The target was large ribosomal subunit protein uL29 from Kosmotoga olearia: MKATELQKFTDEELKQMLDDLKRKLMDLRFQLEMNKLTNTSQIKFVKRDIARIKTILRGRELGVRR

The starting binder was an antibody Fv: VH: QVQLVQSGAEVKKPGASVKVSCKASGYTFTRHKMHWVRQAPGQGLEWMGRIVPSDGKTKYAPRLQDRVTMTRDTSTSTVYMELSSLRSEDTAVYYCARGSYSDIFSIAVWGQGTTVTVSS VL: DVVMTQSPLSLPVTLGQPASISCKSSQSLDILPGMYFLNWFQQRPGQSPRRLIYKVSNRASGVPDRFSGSGSGTDFTLKISRVEAEDVGVYYCMQNLGGPYTFGQGTRLEIK

Predicted starting complex, target first:
Amino acid sequence: MKATELQKFTDEELKQMLDDLKRKLMDLRFQLEMNKLTNTSQIKFVKRDIARIKTILRGRELGVRR
Amino acid sequence: QVQLVQSGAEVKKPGASVKVSCKASGYTFTRHKMHWVRQAPGQGLEWMGRIVPSDGKTKYAPRLQDRVTMTRDTSTSTVYMELSSLRSEDTAVYYCARGSYSDIFSIAVWGQGTTVTVSS
Amino acid sequence: DVVMTQSPLSLPVTLGQPASISCKSSQSLDILPGMYFLNWFQQRPGQSPRRLIYKVSNRASGVPDRFSGSGSGTDFTLKISRVEAEDVGVYYCMQNLGGPYTFGQGTRLEIK
């Protein structure tokens, strides 16, 4: 997902999305350990989206410093 | 157990404003967004906007943003929707609707609706 | 704004038969893995809407299991496996990806 599309969400919404993605990542890792994961690239994409959301939230936090 | 009770029907002239109330009970008022959705007679649903009761922050549908104001009173667990510069096409049933625990982006519980008639 | 297009707009069904309602979005709703931004609502005659399905396929509390939702990307479907008399009403899909949530036009389900 592009960062510009994520910028329209509030901090609360992004934090909820982050929590949901972290749960998804944990589930995918568990499926991989159990040899049930058929599309292992999903882990890479989830990690990337988590990182993008964290970057946006951190950027907003630093902007408050002005 | 969760209830959203809205104020009674309104008849208004064009150019006036209307303020509809929605009193919430049966849950922690500040934990859920409150949405407003309207339905013109014989037509579909139109999302008007939502308010976050804990901090009062709002988002409005772009078509209505110049005319709609949403507020809340946490002491009475009540949200308000005010629509100004009323036109005949604003005749509709106006619903308040609460978000959900299962998906904070969704709309789960609906009020009974408030009929607003804008007439000649 | 994301435009939601339902078909059919009118759906006469014989009691006990299946029904299927299509909902298409003007842009993909698959923006994040594990995040789903499509909902279905039922509005019985003279009543407020009620949530049937959230996150594409999750039934809301109290919704019978004859209702199911599916789909991804731009194409979504609500299915009723066996239509009952109480299912008469208008069904709306809604996208909740962003600020202006938008609904489909509605599909009126009737018993023929």

The site was largely helical, with hydrophobic target residues (Leu6, Phe9, Met17, Leu21, Phe45, Val46, Ile53) lying among acidic ones (Glu12, Glu13, Asp20, Asp49) and several basic ones. All structures and binding effects were computed, and none was measured. Binder residues are marked heavy or light and numbered sequentially along each chain. Each variant was compared with the template, the best design up to that point. The first template, the starting Fv, could not be placed reliably on the target.

Light Leu32Arg, in CDR-L1, left predicted binding as poor as before. Neither leucine nor the charged arginine gave a dependable complex, so there were no contacts to compare, and the swap was dropped.

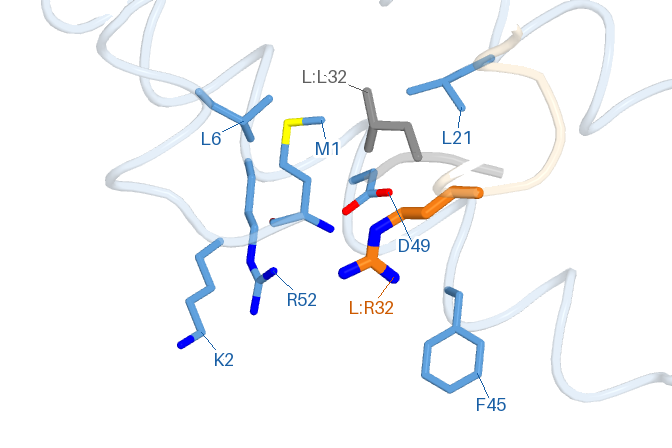
Light Leu32Arg, with the old side chain gray, the new one orange, and target residues including Leu6, Leu21 and Asp49 blue. Throughout, dashed lines are the polar contacts of just the one model drawn; only those that persist from model to model count as bonds in the text.

Light Pro33Ala was predicted to strengthen binding. The Fv now took a defined position, with the backbone of this CDR-L1 alanine hydrogen-bonded to target Asp49. Proline lacks an amide hydrogen and restricts loop shape, so removing it may have made that bond possible. This variant became the template.

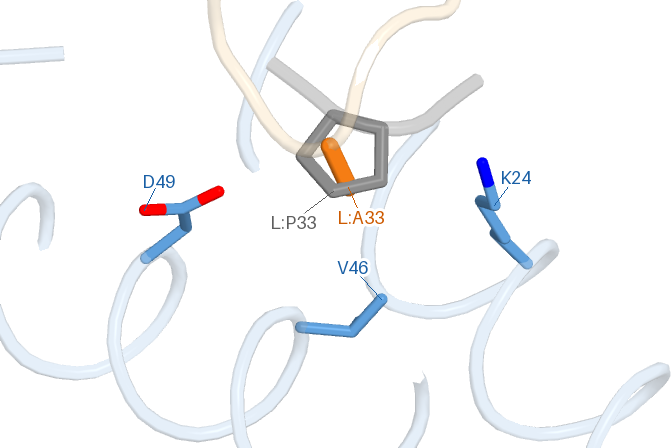
Light Pro33Ala with target Lys24, Val46 and Asp49.

Light Leu32Ile came out behind in the prediction. Leucine had rested against target Leu6, Met17 and Asp49, whereas isoleucine left the placement uncertain. Both are similarly hydrophobic, which suggested that branching next to the backbone fitted poorly here.

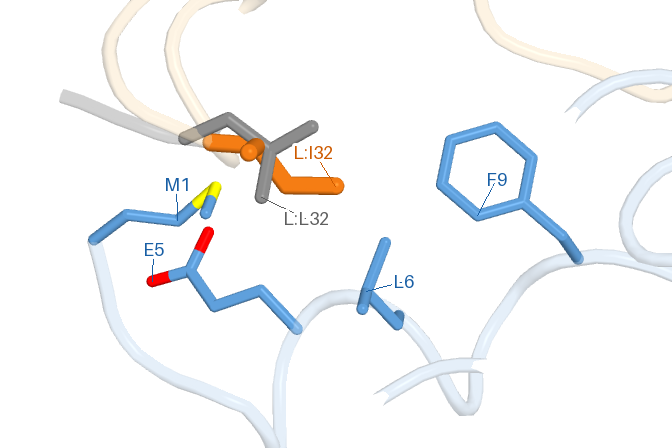
Light Leu32Ile with target Met1, Leu6 and Phe9, the old binder overlaid on the new pose.

Predicted affinity fell with heavy Phe105Tyr, in CDR-H3. Phenylalanine had lain against target Phe9, Glu13 and Met17, and tyrosine gave no reliable complex. Burying a hydroxyl in this mostly nonpolar patch may have been costly.

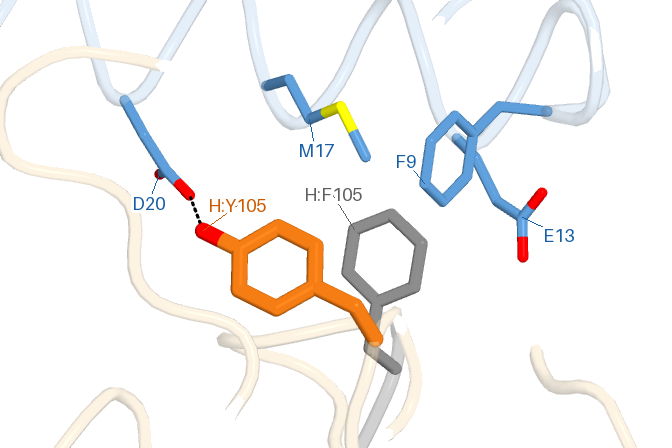
Heavy Phe105Tyr with target Phe9, Glu13 and Met17.

Light Ala33Ser + light Leu97Met made little difference to predicted binding. Serine kept the backbone bond to target Asp49 and added a side-chain hydrogen bond to it. In CDR-L3, methionine retained leucine's backbone bond to target Lys8, and elsewhere light Asp30 gained a backbone bond to target Lys2. The added bonds brought no net benefit, and neither swap was kept.

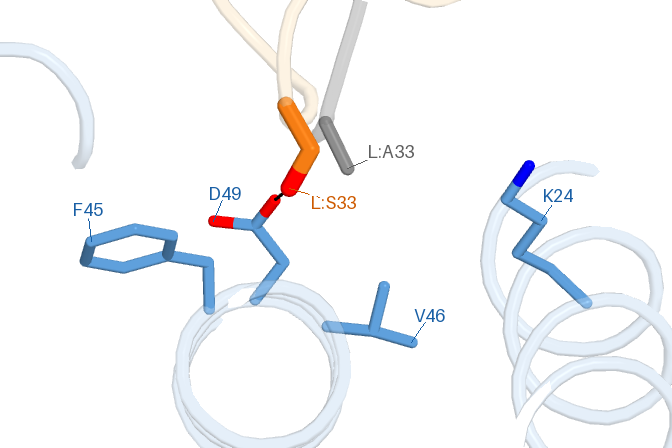
Light Ala33Ser with target Phe45, Val46 and Asp49.

The predicted effect of heavy Phe105Trp was negative. Phenylalanine's packing with target Phe9, Glu13 and Met17 gave way to an unsettled complex. Together with the tyrosine result, this suggested little room for a larger aromatic side chain.

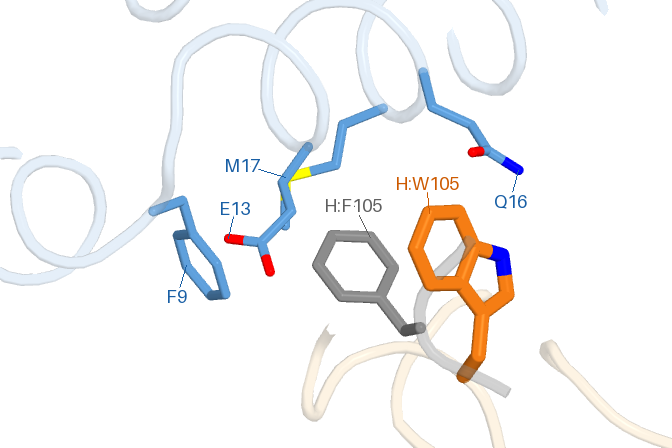
Heavy Phe105Trp with target Phe9, Glu13, Gln16 and Met17.

Light Lys55Asn, in CDR-L2, was predicted to weaken binding. Lysine had formed a salt bridge with target Asp20, and with the shorter, neutral asparagine the Fv had no clear position. The charge pair probably helped anchor it.

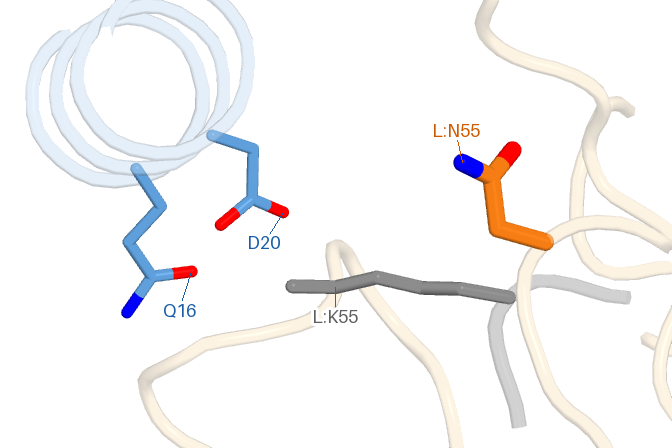
Light Lys55Asn with target Gln16 and Asp20.

Heavy Phe105Trp + light Met35Asp was predicted to bind worse. In the template, the phenylalanine had contacted target Phe9, Glu13 and Met17, and the CDR-L1 methionine had leaned on target Lys24. The variant gave no trustworthy contacts. Tryptophan alone had already unsettled the complex, so the aspartate's effect remained unknown.

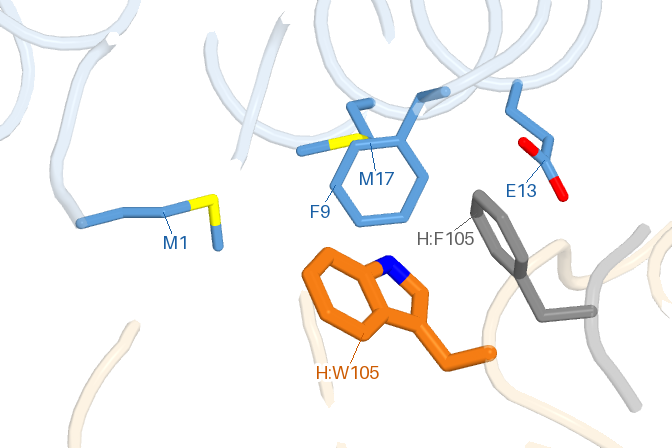
Heavy Phe105Trp with target Met1, Phe9, Glu13 and Met17.

Light Ala33Phe came out about level in the prediction. The backbone bond to target Asp49 persisted, and the ring reached target Gln42 and Phe45. Heavy Lys59 gained a salt bridge to target Glu13, heavy Phe105 touched target Gln16, and light Asp30 made a backbone bond to target Lys2. The contacts did not explain the lack of improvement, and alanine stayed.

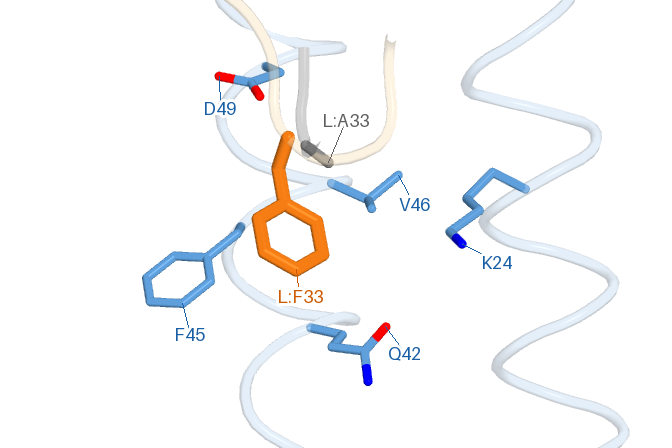
Light Ala33Phe with target Gln42, Phe45 and Asp49.

With light Leu32Lys + light Tyr36His, both in CDR-L1, predicted affinity fell. Leucine had contacted target Leu6, Met17 and Asp49, while tyrosine had touched target Met17 and hydrogen-bonded to Asp20. The variant could not be positioned with confidence. A charge in the hydrophobic patch, histidine's shorter reach, or both could have been responsible.

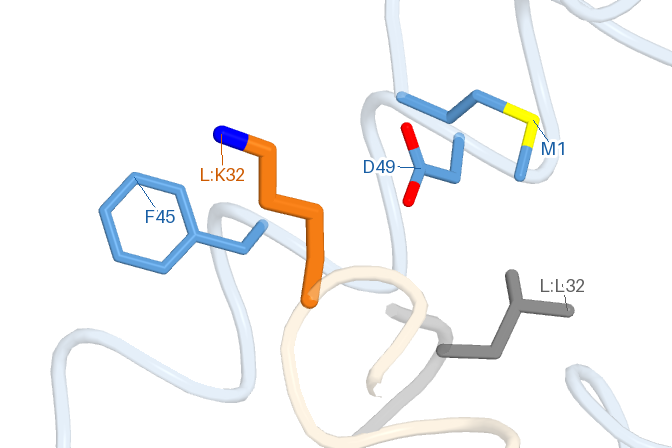
Light Leu32Lys with target Met1, Phe45 and Asp49, the old binder overlaid on the new pose.

Predicted affinity rose with heavy Lys33Arg, in CDR-H1. Lysine had formed a salt bridge with target Glu13, whereas arginine bridged both Glu12 and Glu13 and also lay against Glu13. Its broad guanidinium group probably suited this acidic stretch better. The swap entered the template alongside light Ala33.

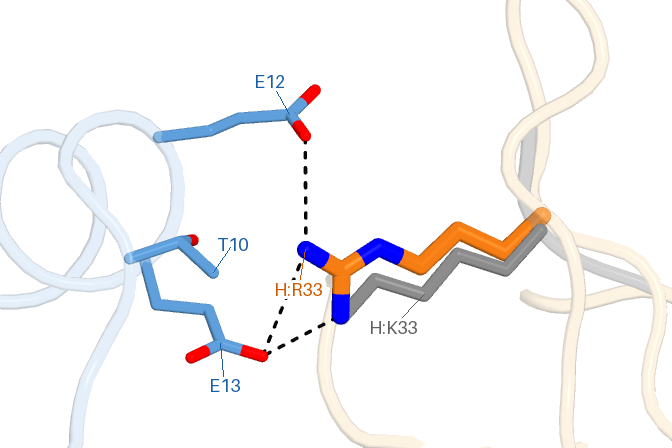
Heavy Lys33Arg with target Thr10, Glu12 and Glu13.

Light Ala33Ile left predicted affinity essentially unchanged. Isoleucine kept alanine's contact with target Phe45 and backbone bond to Asp49, and also reached Val46. Hydrogen bonds appeared from heavy Arg33 to target Thr10 and from the heavy Ile104 backbone to target Gln16. However, light Met35 lost target Leu21, and light Phe37 lost target Met17. Gains and losses may have cancelled, and the template stood.

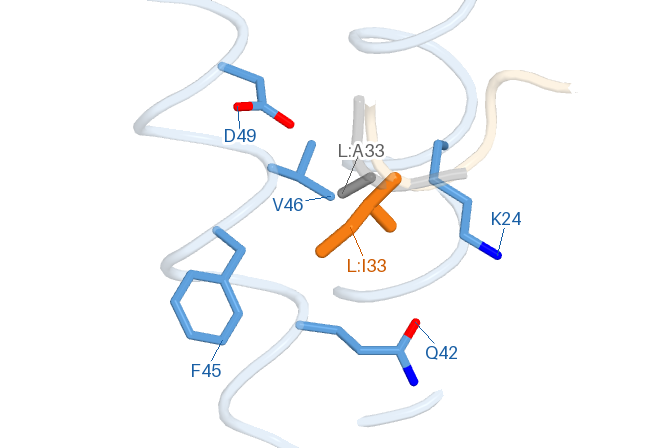
Light Ala33Ile with target Phe45, Val46 and Asp49.

Light Ala33Ser + light Phe37Tyr came out far ahead in the prediction. Where alanine had touched target Phe45, serine hydrogen-bonded to that residue's backbone and to Asp49. It also contacted target Val46, and its own backbone bonded to Lys24 as well as Asp49. Tyrosine, also in CDR-L1, kept phenylalanine's contact with target Met17 and added packing and a hydrogen bond with Asp20. Each new hydroxyl had thus found a polar partner.

Elsewhere, heavy Arg33 bonded to target Thr10, heavy Ile104 and Phe105 gained contacts with target Gln16, and light Met35 lost target Met17. Both swaps were carried forward, although this variant could not divide the credit between them.

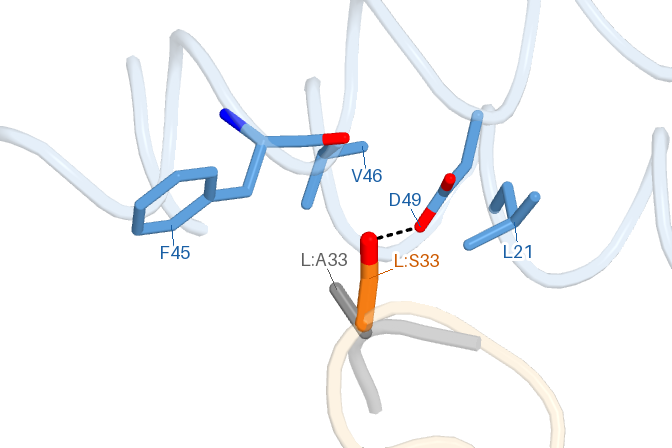
Light Ala33Ser with target Leu21, Phe45, Val46 and Asp49.

Light Ser33Ala had a negative predicted effect. Alanine touched target Phe45 and Val46 and kept the backbone bond to Asp49, but the hydroxyl's bonds and the backbone bond to Lys24 disappeared. Heavy Phe105 also lost target Gln16, and light Met35 lost target Leu21. Serine therefore contributed in this template and was retained. Its earlier neutral showing may have reflected different surroundings or the accompanying light Leu97Met.

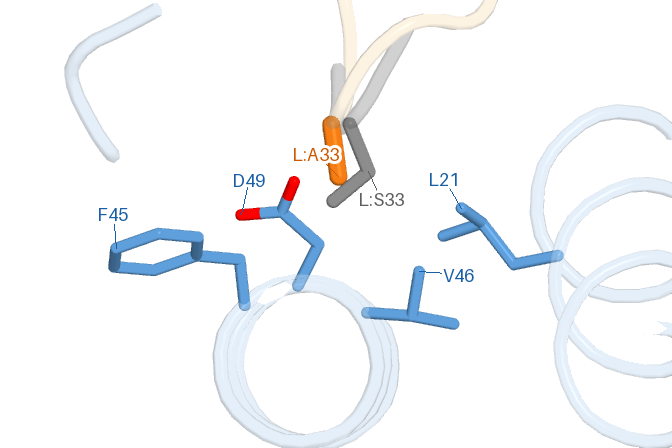
Light Ser33Ala with target Phe45, Val46 and Asp49.

Light Met35Leu was predicted to bind worse. Methionine had spanned target Asp20, Leu21 and Lys24, but leucine missed Lys24. Backbone bonds from light Ser33 to target Lys24 and from light Leu97 to target Lys8 were also lost, although those binder residues gained packing with target Phe45 and Phe9, respectively. The longer, flexible methionine seemed to follow this helix better.

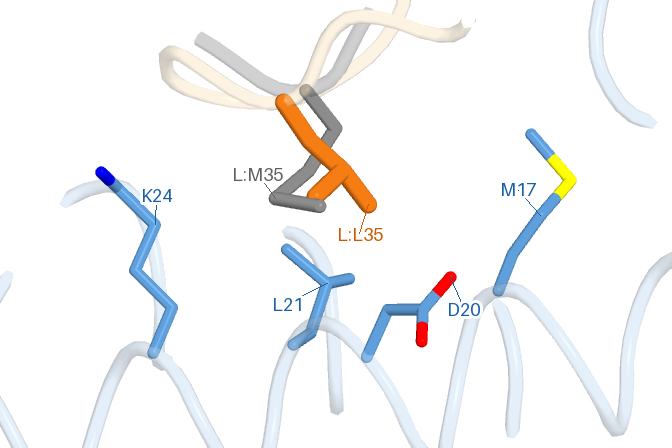
Light Met35Leu with target Asp20, Leu21 and Lys24.

Heavy Arg33His + light Ser33Met came out behind in the prediction. Histidine hydrogen-bonded to target Glu12 in place of arginine's bond to Thr10 and its packing and salt bridge with Glu13. Methionine lay against target Phe45 and Val46 but kept only the backbone bond to Asp49 from serine's polar network. Heavy Lys59 gained a salt bridge to target Glu13, while light Leu32 lost target Leu6. Both swaps removed polar contacts, so either could have caused the decline.

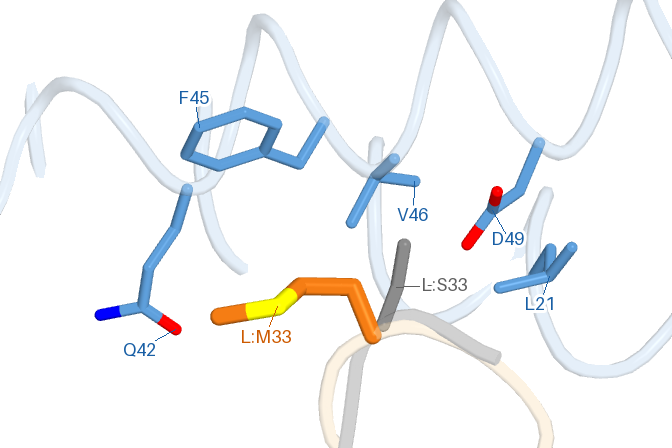
Light Ser33Met with target Phe45, Val46 and Asp49.

Heavy Asp103Ser + heavy Ile104Thr, in CDR-H3, was predicted to weaken binding greatly. Aspartate had only grazed target Gln16, whereas isoleucine had lain along target Glu12, Glu13 and Gln16, with a backbone bond to Gln16. No dependable complex remained. Replacing that packing side chain with a smaller, polar one seemed the likelier cause, but the swaps were not tried separately.

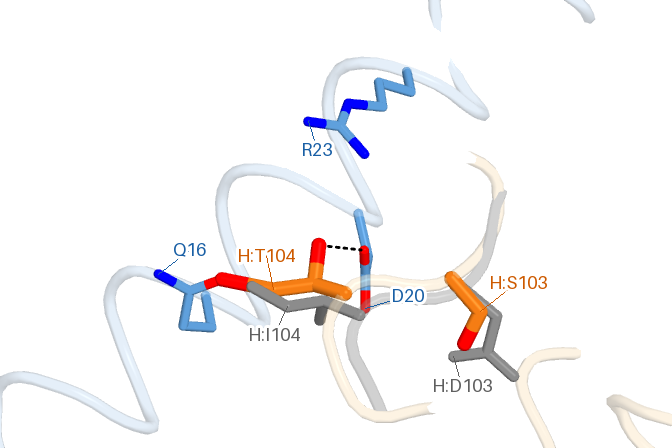
Heavy Asp103Ser + heavy Ile104Thr with target Gln16, Asp20 and Arg23, the old binder overlaid on the new pose.

The best design carried heavy Lys33Arg + light Pro33Ser + light Phe37Tyr. It was predicted to bind far better than the start, with moderate confidence in the modeled interface. Its sequence was: VH: QVQLVQSGAEVKKPGASVKVSCKASGYTFTRHRMHWVRQAPGQGLEWMGRIVPSDGKTKYAPRLQDRVTMTRDTSTSTVYMELSSLRSEDTAVYYCARGSYSDIFSIAVWGQGTTVTVSS VL: DVVMTQSPLSLPVTLGQPASISCKSSQSLDILSGMYYLNWFQQRPGQSPRRLIYKVSNRASGVPDRFSGSGSGTDFTLKISRVEAEDVGVYYCMQNLGGPYTFGQGTRLEIK

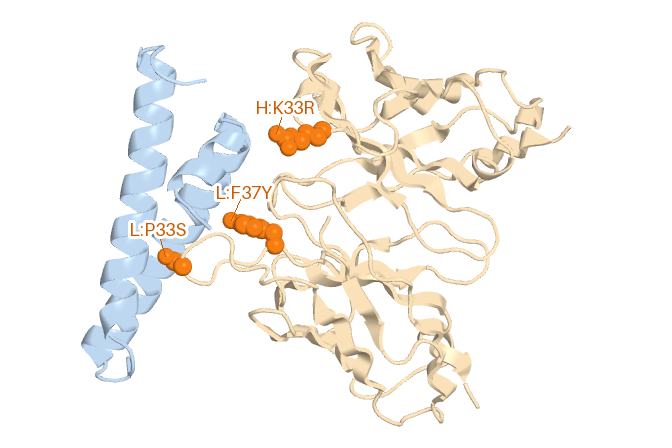
The final complex, with the target pale blue, the binder pale orange, and the side chains changed from the start as orange spheres.

Overall, the predictions favored closely fitted hydrophobic side chains around target Met17. Light Leu32 covered target Leu6, Met17, Leu21 and Ile53, and heavy Phe105 met target Phe9 and Met17. Flanking these, heavy Ile104 lay along target Glu12, Glu13 and Gln16, and light Met35 reached target Lys24.

The target's acidic residues were best matched by positive charges and hydrogen-bond donors: heavy Arg33 for Glu13, light Lys55 and Tyr37 for Asp20, and light Ser33 for Asp49. Light position 33 kept its backbone bond with every replacement for proline, but extra bulk there brought no predicted gain. The predictions argued against proline at that position, larger rings at heavy 105, isoleucine at light 32, leucine at light 35, and losing the charge at light 55. Less certainly, because the evidence came from paired swaps, they also disfavored a charge at light 32 and a small polar residue at heavy 104.